The surface covered by the binder, a nanobody, is a patch of β-strands and their connecting loops on an FHA domain-containing protein from Cystobacterineae. It mixes aromatic and aliphatic side chains with serines and a pair of basic residues.

Target: MLTLQIEDTRTGLVENRTLGDWLEHVSAGVSIGSAEDCTVRLVAQGIASHHARYYGLSNHRFLDVLDEDAEVHFLTQSVRRGVSKRVDYLPFTIGPYTLRFGEK

Starting nanobody: QVQLQESGGGLVQAGGSLRLSCAASGSTPGIWVTGWYRQAPGKQRELVAAIDSGGKIEYANSVKGRFTISRDNAANTVYLQMNSLKPEDTAVYYCNVLQAITEDEYYNYWGQGTQVTVSS

Predicted structure:
Amino acid sequence: MLTLQIEDTRTGLVENRTLGDWLEHVSAGVSIGSAEDCTVRLVAQGIASHHARYYGLSNHRFLDVLDEDAEVHFLTQSVRRGVSKRVDYLPFTIGPYTLRFGEK
Amino acid sequence: QVQLQESGGGLVQAGGSLRLSCAASGSTPGIWVTGWYRQAPGKQRELVAAIDSGGKIEYANSVKGRFTISRDNAANTVYLQMNSLKPEDTAVYYCNVLQAITEDEYYNYWGQGTQVTVSS
């Protein structure tokens, strides 16, 4: 079961979601962005329509930045389009939101 | 740069078989995982099978027992043997490669896709 914690750092509010069977979501990937067709819809300044995709392969979980001008902050690094970043279950930040995936 | 070439798609009747190939060329050292994904019309792209550099294999539940992934390291080619095909296997099949840059960064390459159509 794939889970997601979202913190809005502007307000301190935390949302916890259950995203369903992890095999389905690992397989298809979780899109993150402001577009209505994203699996995780987040709207704020600095968030692209299709900002990032979280997915899994083997024992690793990856984050791809999808928009050419978008960035993700992970472990004090700026991650941009061009690589798949292994994030596993560690937190990363998109705009004002800190996200952390988990599996149960 | 890694270039991927898929082949082996086509039209087949239900119960039939196809063998897909994905040949990698270019700067191939560091390839960690090679996989097959598929996308049917109106659906999200989904993992079908993957094989990592250590030979560990993963299959989607929907294809277990029917599909077999294998690798020929000398040819830099990964195969997907698809047996007992069903109409629901109809999709564009894509080869995908993750090539390690560092411990936590990978280049992600996709092939152009090959159509598989299974008629009832």

Every structure here, like every verdict on binding, is computed rather than measured. Numbering is sequential along each chain and follows no antibody scheme. Each trial starts from the best design so far, the parent.

Trial 1 combines E58D, L98A, E103V and E105Y. In CDR2, E58 hydrogen-bonds to the backbone of target S58. In CDR3, L98 rests on target L57 and F62, E103 grazes target R86, and E105 forms a salt bridge with target K85. The predicted effect is strongly negative, and no reliable complex emerges. Lost hydrophobic bulk and a lost charge pair are plausible causes, but the four changes cannot be separated.

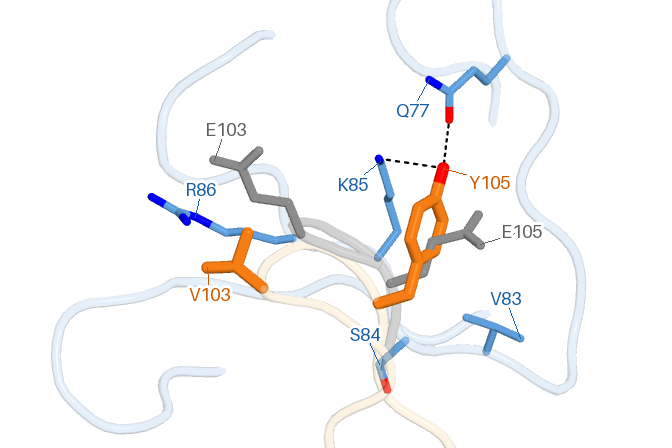
Binder changes E105Y and E103V, with old side chains gray and new ones orange, beside target V83, K85 and R86 in blue. Throughout, dashed lines are the polar contacts of just the one model drawn; a bond that most other predictions lack is treated as absent in the text.

Trial 2 makes N96L at the base of CDR3, where the asparagine has no steady contact with the target. The calculation disfavors it. Leucine makes none either, and binder N108 loses its hydrogen bond to target Y55, perhaps through a shift in the loop.

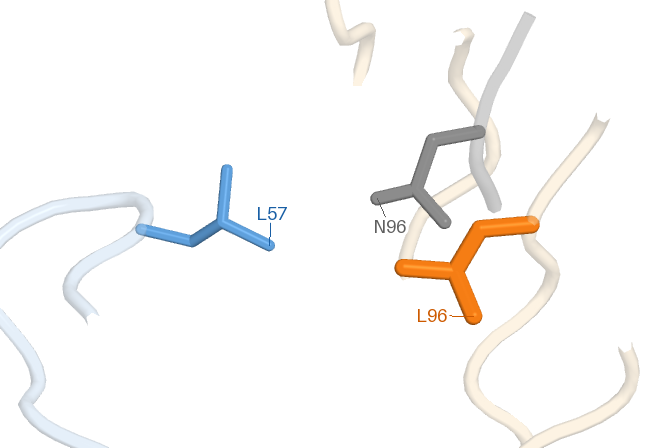
Binder change N96L, shown with target L57.

Trial 3 brings L98I, E105W, Y106I and Y107I to CDR3. L98 meets target L57 and F62, E105 pairs with target K85, and Y107 lies against target V83. Y106 covers target F62 and bonds backbone to backbone with target S84. The set is predicted to impair binding severely, leaving no credible pose. With so many contacts altered, no single change can be blamed.

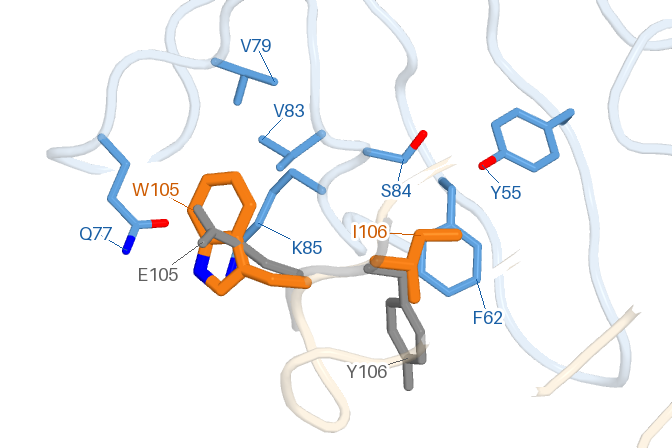
Binder changes E105W and Y106I near target F62, S84 and K85.

Trial 4, L98R, replaces only the leucine lying on target L57 and F62. The predicted effect is negative. Arginine instead leans on target Y55 and hydrogen-bonds to it. A few contacts appear elsewhere, while others with target L57, N59 and H60 disappear. A charged group probably suits this greasy spot poorly.

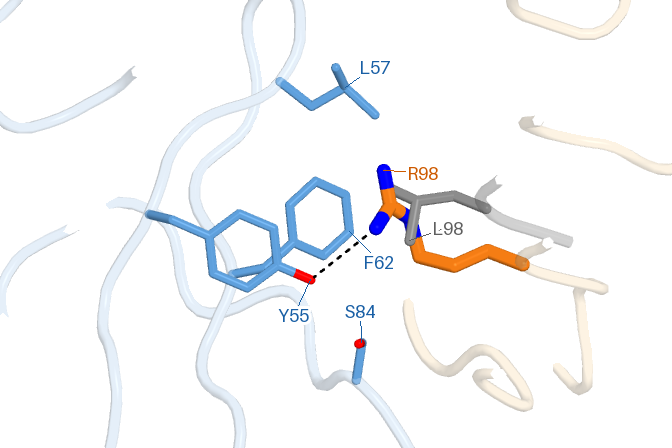
Binder change L98R among target Y55, L57 and F62.

Trial 5 joins E58Q, D104N, Y106N and Y107P. E58 bonds to target S58, Y106 meets target F62 and S84, and Y107 touches target V83. D104, in CDR3, pairs with target K85 and shares a backbone hydrogen bond with target R86. The combination is disfavored by the calculation. The nanobody docks differently, with Q58 on target L23 and N106 bonding to target R53, Y55 and S84. The original strand-like pairing of CDR3 seems to be disrupted.

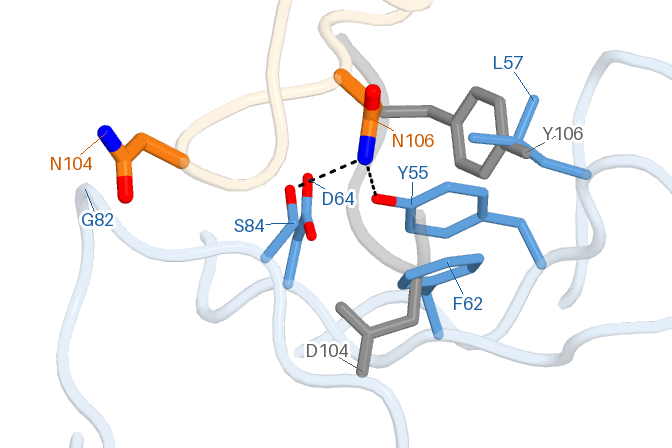
Binder changes Y106N and D104N near target Y55, L57 and S84, with the old binder laid onto the new pose.

Trial 6, L98D, returns to the leucine against target L57 and F62. The calculation strongly disfavors it and finds no dependable pose. Burying a short carboxylate between nonpolar side chains would cost it its water with little in return.

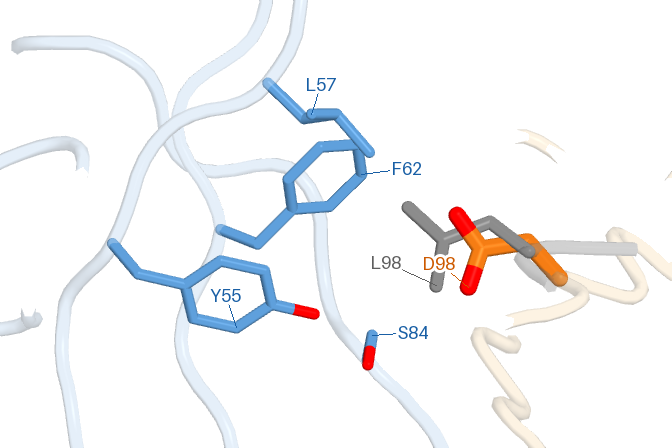
Binder change L98D, laid onto the parent's pose, near target L57 and F62.

Trial 7 makes V33F in CDR1, where valine touches target L57. This is predicted to impair binding. The phenylalanine finds no stable contact, and although binder T34 and D52 gain some, K56 and E58 lose their hydrogen bonds to target N59 and S58. The ring may be too large for the valine's place.

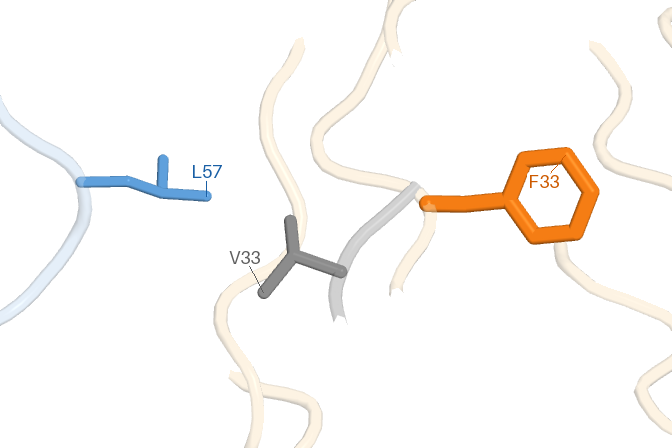
Binder change V33F beside target L57.

Trial 8, L98E, puts glutamate where leucine contacts target L57 and F62. The predicted effect is strongly negative, with no convincing complex. Since the extra methylene does not rescue an acid here, charge is the likelier problem than reach.

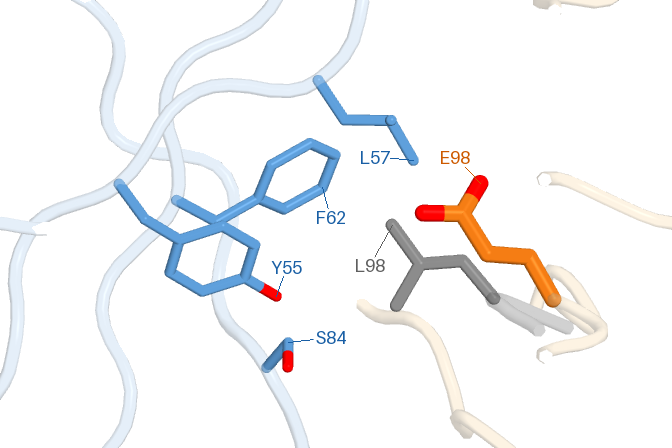
Binder change L98E with target Y55, L57 and F62.

Trial 9 is Y106T, at the tyrosine that covers target F62 and pairs with the backbone of target S84. Binding is predicted to be greatly impaired, and the pose becomes uncertain. Threonine has the same backbone groups to offer, so the ring itself probably matters.

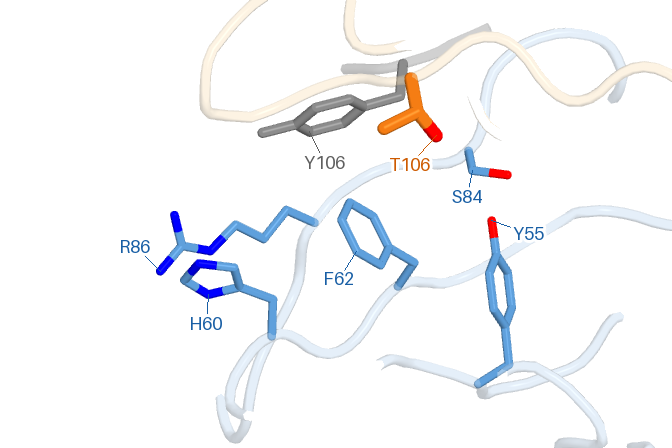
Binder change Y106T near target F62, S84 and R86.

Trial 10 makes N108L in CDR3, where asparagine hydrogen-bonds to target Y55, D64 and S84. It is heavily disfavored by the calculation, which yields no trustworthy pose. Leucine is similar in size but its side chain cannot hydrogen-bond, likely leaving those polar groups unsatisfied.

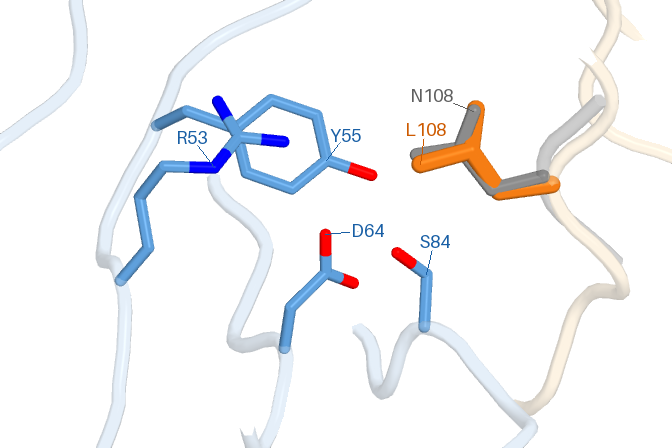
Binder change N108L among target Y55, D64 and S84.

Trial 11, N108H, replaces that same partner of target Y55, D64 and S84. The predicted effect is positive, and H108 joins the parent. Histidine keeps only the bond to Y55, but binder W32, Y106 and Y107 gain contacts with target L57, R86 and G82, respectively, while CDR2 loses some. A compact polar ring may let the neighboring residues seat better.

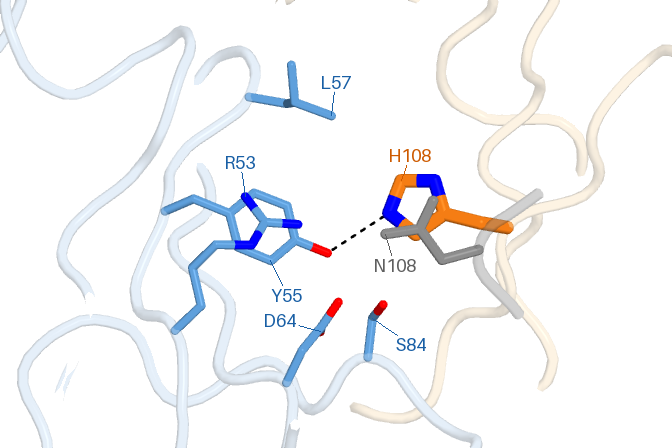
Binder change N108H among target Y55, D64 and S84.

Trial 12 combines V33I, E105D, Y107L and H108N. In this parent V33 only brushes target L57, E105 meets target V83 and K85, Y107 lies over target G82 and V83, and H108 bonds to target Y55. The calculation strongly disfavors the set. I33 reaches target L57, H60 and F62, while binder W32 loses target L57, S58 and H60. D105 keeps the salt bridge, N108 keeps the hydrogen bond, and L107 makes only glancing contact. Isoleucine may crowd the tryptophan, though this trial cannot isolate that.

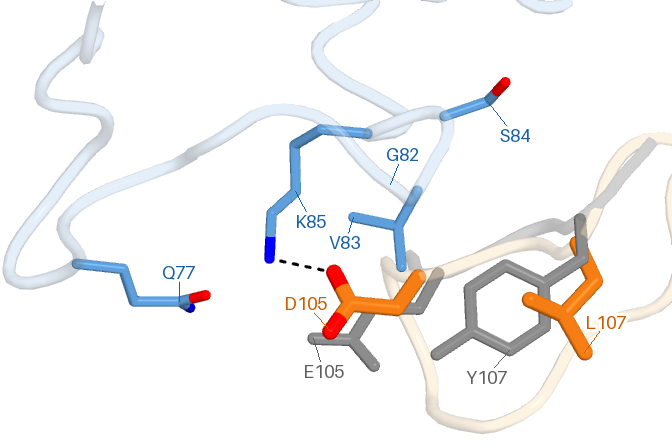
Binder changes E105D and Y107L beside target G82, V83 and K85.

Trial 13 takes Y107L alone, replacing the ring over target G82 and V83. It is predicted to improve binding and is carried forward. Leucine retains only the V83 contact, so the contacts do not explain the gain, although an aliphatic side chain is a reasonable match for valine.

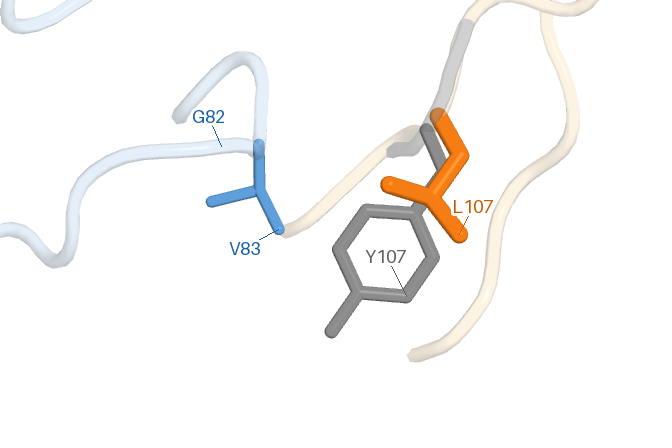
Binder change Y107L beside target G82 and V83.

Trial 14 makes D52N, E58V, D104E and Y106E. D52 and E58, both in CDR2, hydrogen-bond to target S58. D104 engages target K85 and R86, and Y106 meets target F62, S84 and R86. The predicted effect is strongly negative, without a settled pose. Losing the ring at 106 is a suspect, given Y106T, but the other changes may contribute.

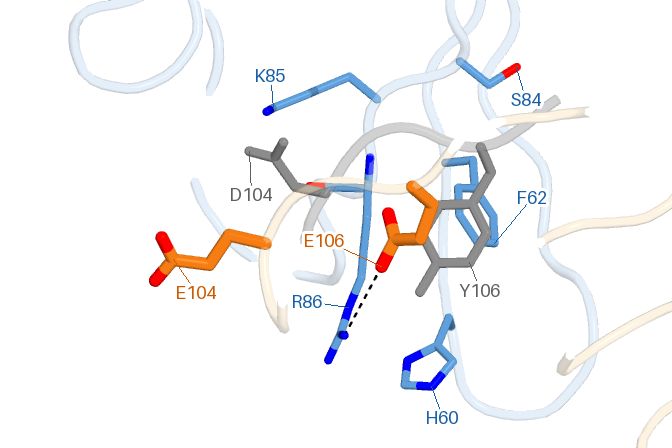
Binder changes Y106E and D104E near target F62, K85 and R86.

Trial 15, H108Y, exchanges the histidine bonded to target Y55. It is predicted to impair binding sharply. Tyrosine lies against target G82 and V83 and gives up the Y55 bond, while binder Y106 loses target R86. The longer side chain probably cannot fit the polar site.

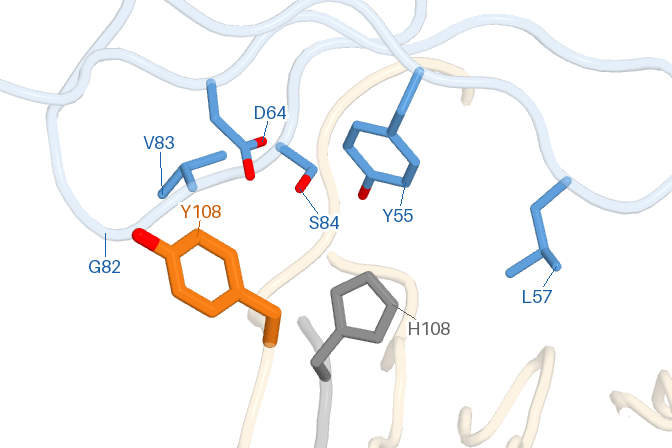
Binder change H108Y with target Y55, G82 and V83.

Trial 16 brings P29S, G30N and W32Y to CDR1 and I57L to CDR2. Of the old residues only W32 has steady contacts, with target L57, S58, H60 and F62. The calculation favors the set, and all four changes enter the parent. Y32 still rests on S58, H60 and F62 and adds hydrogen bonds to target S58 and the backbone of target N59. Binder K56 also regains its bond to N59. The new hydroxyl is an attractive explanation, but W32Y is not tested alone.

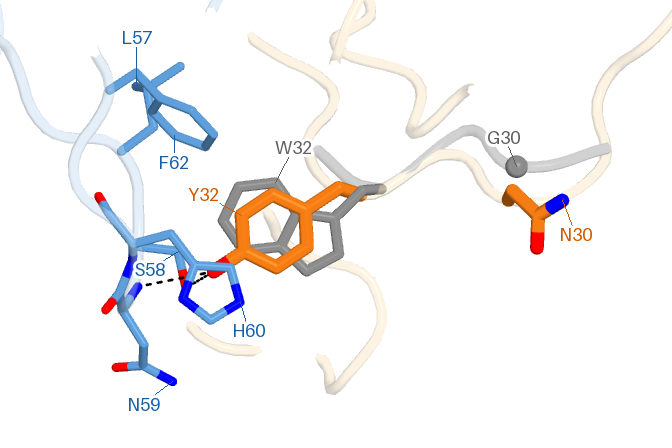
Binder changes W32Y and G30N near target S58, N59, H60 and F62.

Trial 17, E105D, shortens the acid that touches target V83 and pairs with target K85. The predicted effect is about neutral, and the parent keeps E105. Aspartate holds the salt bridge but leaves V83, binder D104 loses its own bridge to K85, and Y106 gains packing against target S84. One acid on that lysine may be enough.

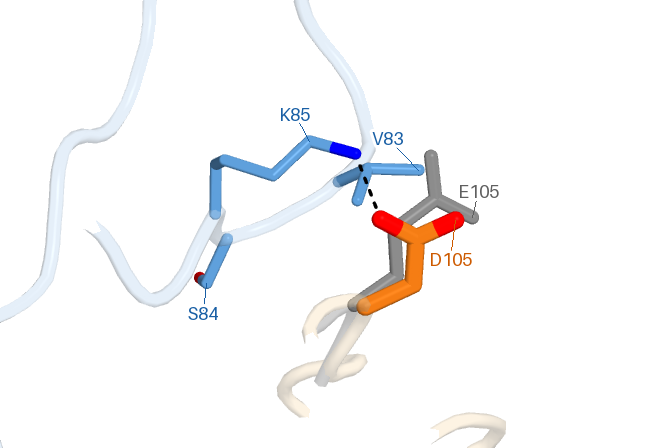
Binder change E105D beside target V83, S84 and K85.

The best design overall is that of trial 16, carrying P29S, G30N, W32Y, I57L, Y107L and N108H. It is predicted to bind far better than the starting nanobody, and its interface is modelled with confidence.

Final nanobody: QVQLQESGGGLVQAGGSLRLSCAASGSTSNIYVTGWYRQAPGKQRELVAAIDSGGKLEYANSVKGRFTISRDNAANTVYLQMNSLKPEDTAVYYCNVLQAITEDEYLHYWGQGTQVTVSS

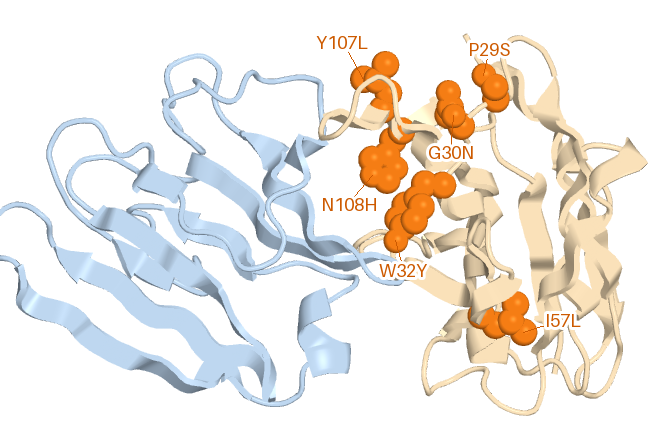
The whole final complex, with the target pale blue, the binder pale orange and the side chains that differ from the start as orange spheres.

Against this target, the predictions favor a hydrophobic center surrounded by specific polar contacts. Binder L98, Y106 and an aromatic residue at 32 gather around target F62, while framework L47 covers target S27 and L57. CDR3 pairs its backbone at 104 and 106 with target R86 and S84 and offers acidic side chains to target K85, with either acid tolerated at 105. Leucine is preferred over tyrosine at 107, against target V83. Position 108 does best with a compact hydrogen-bonding partner for target Y55, histidine ahead of asparagine. Binder Y32, D52, K56 and E58 supply hydrogen bonds to the target's S58–N59 loop. The predictions argue against charge at 98, especially an acid, as well as phenylalanine at 33, leucine at 96, loss of the ring at 106, and leucine or tyrosine at 108.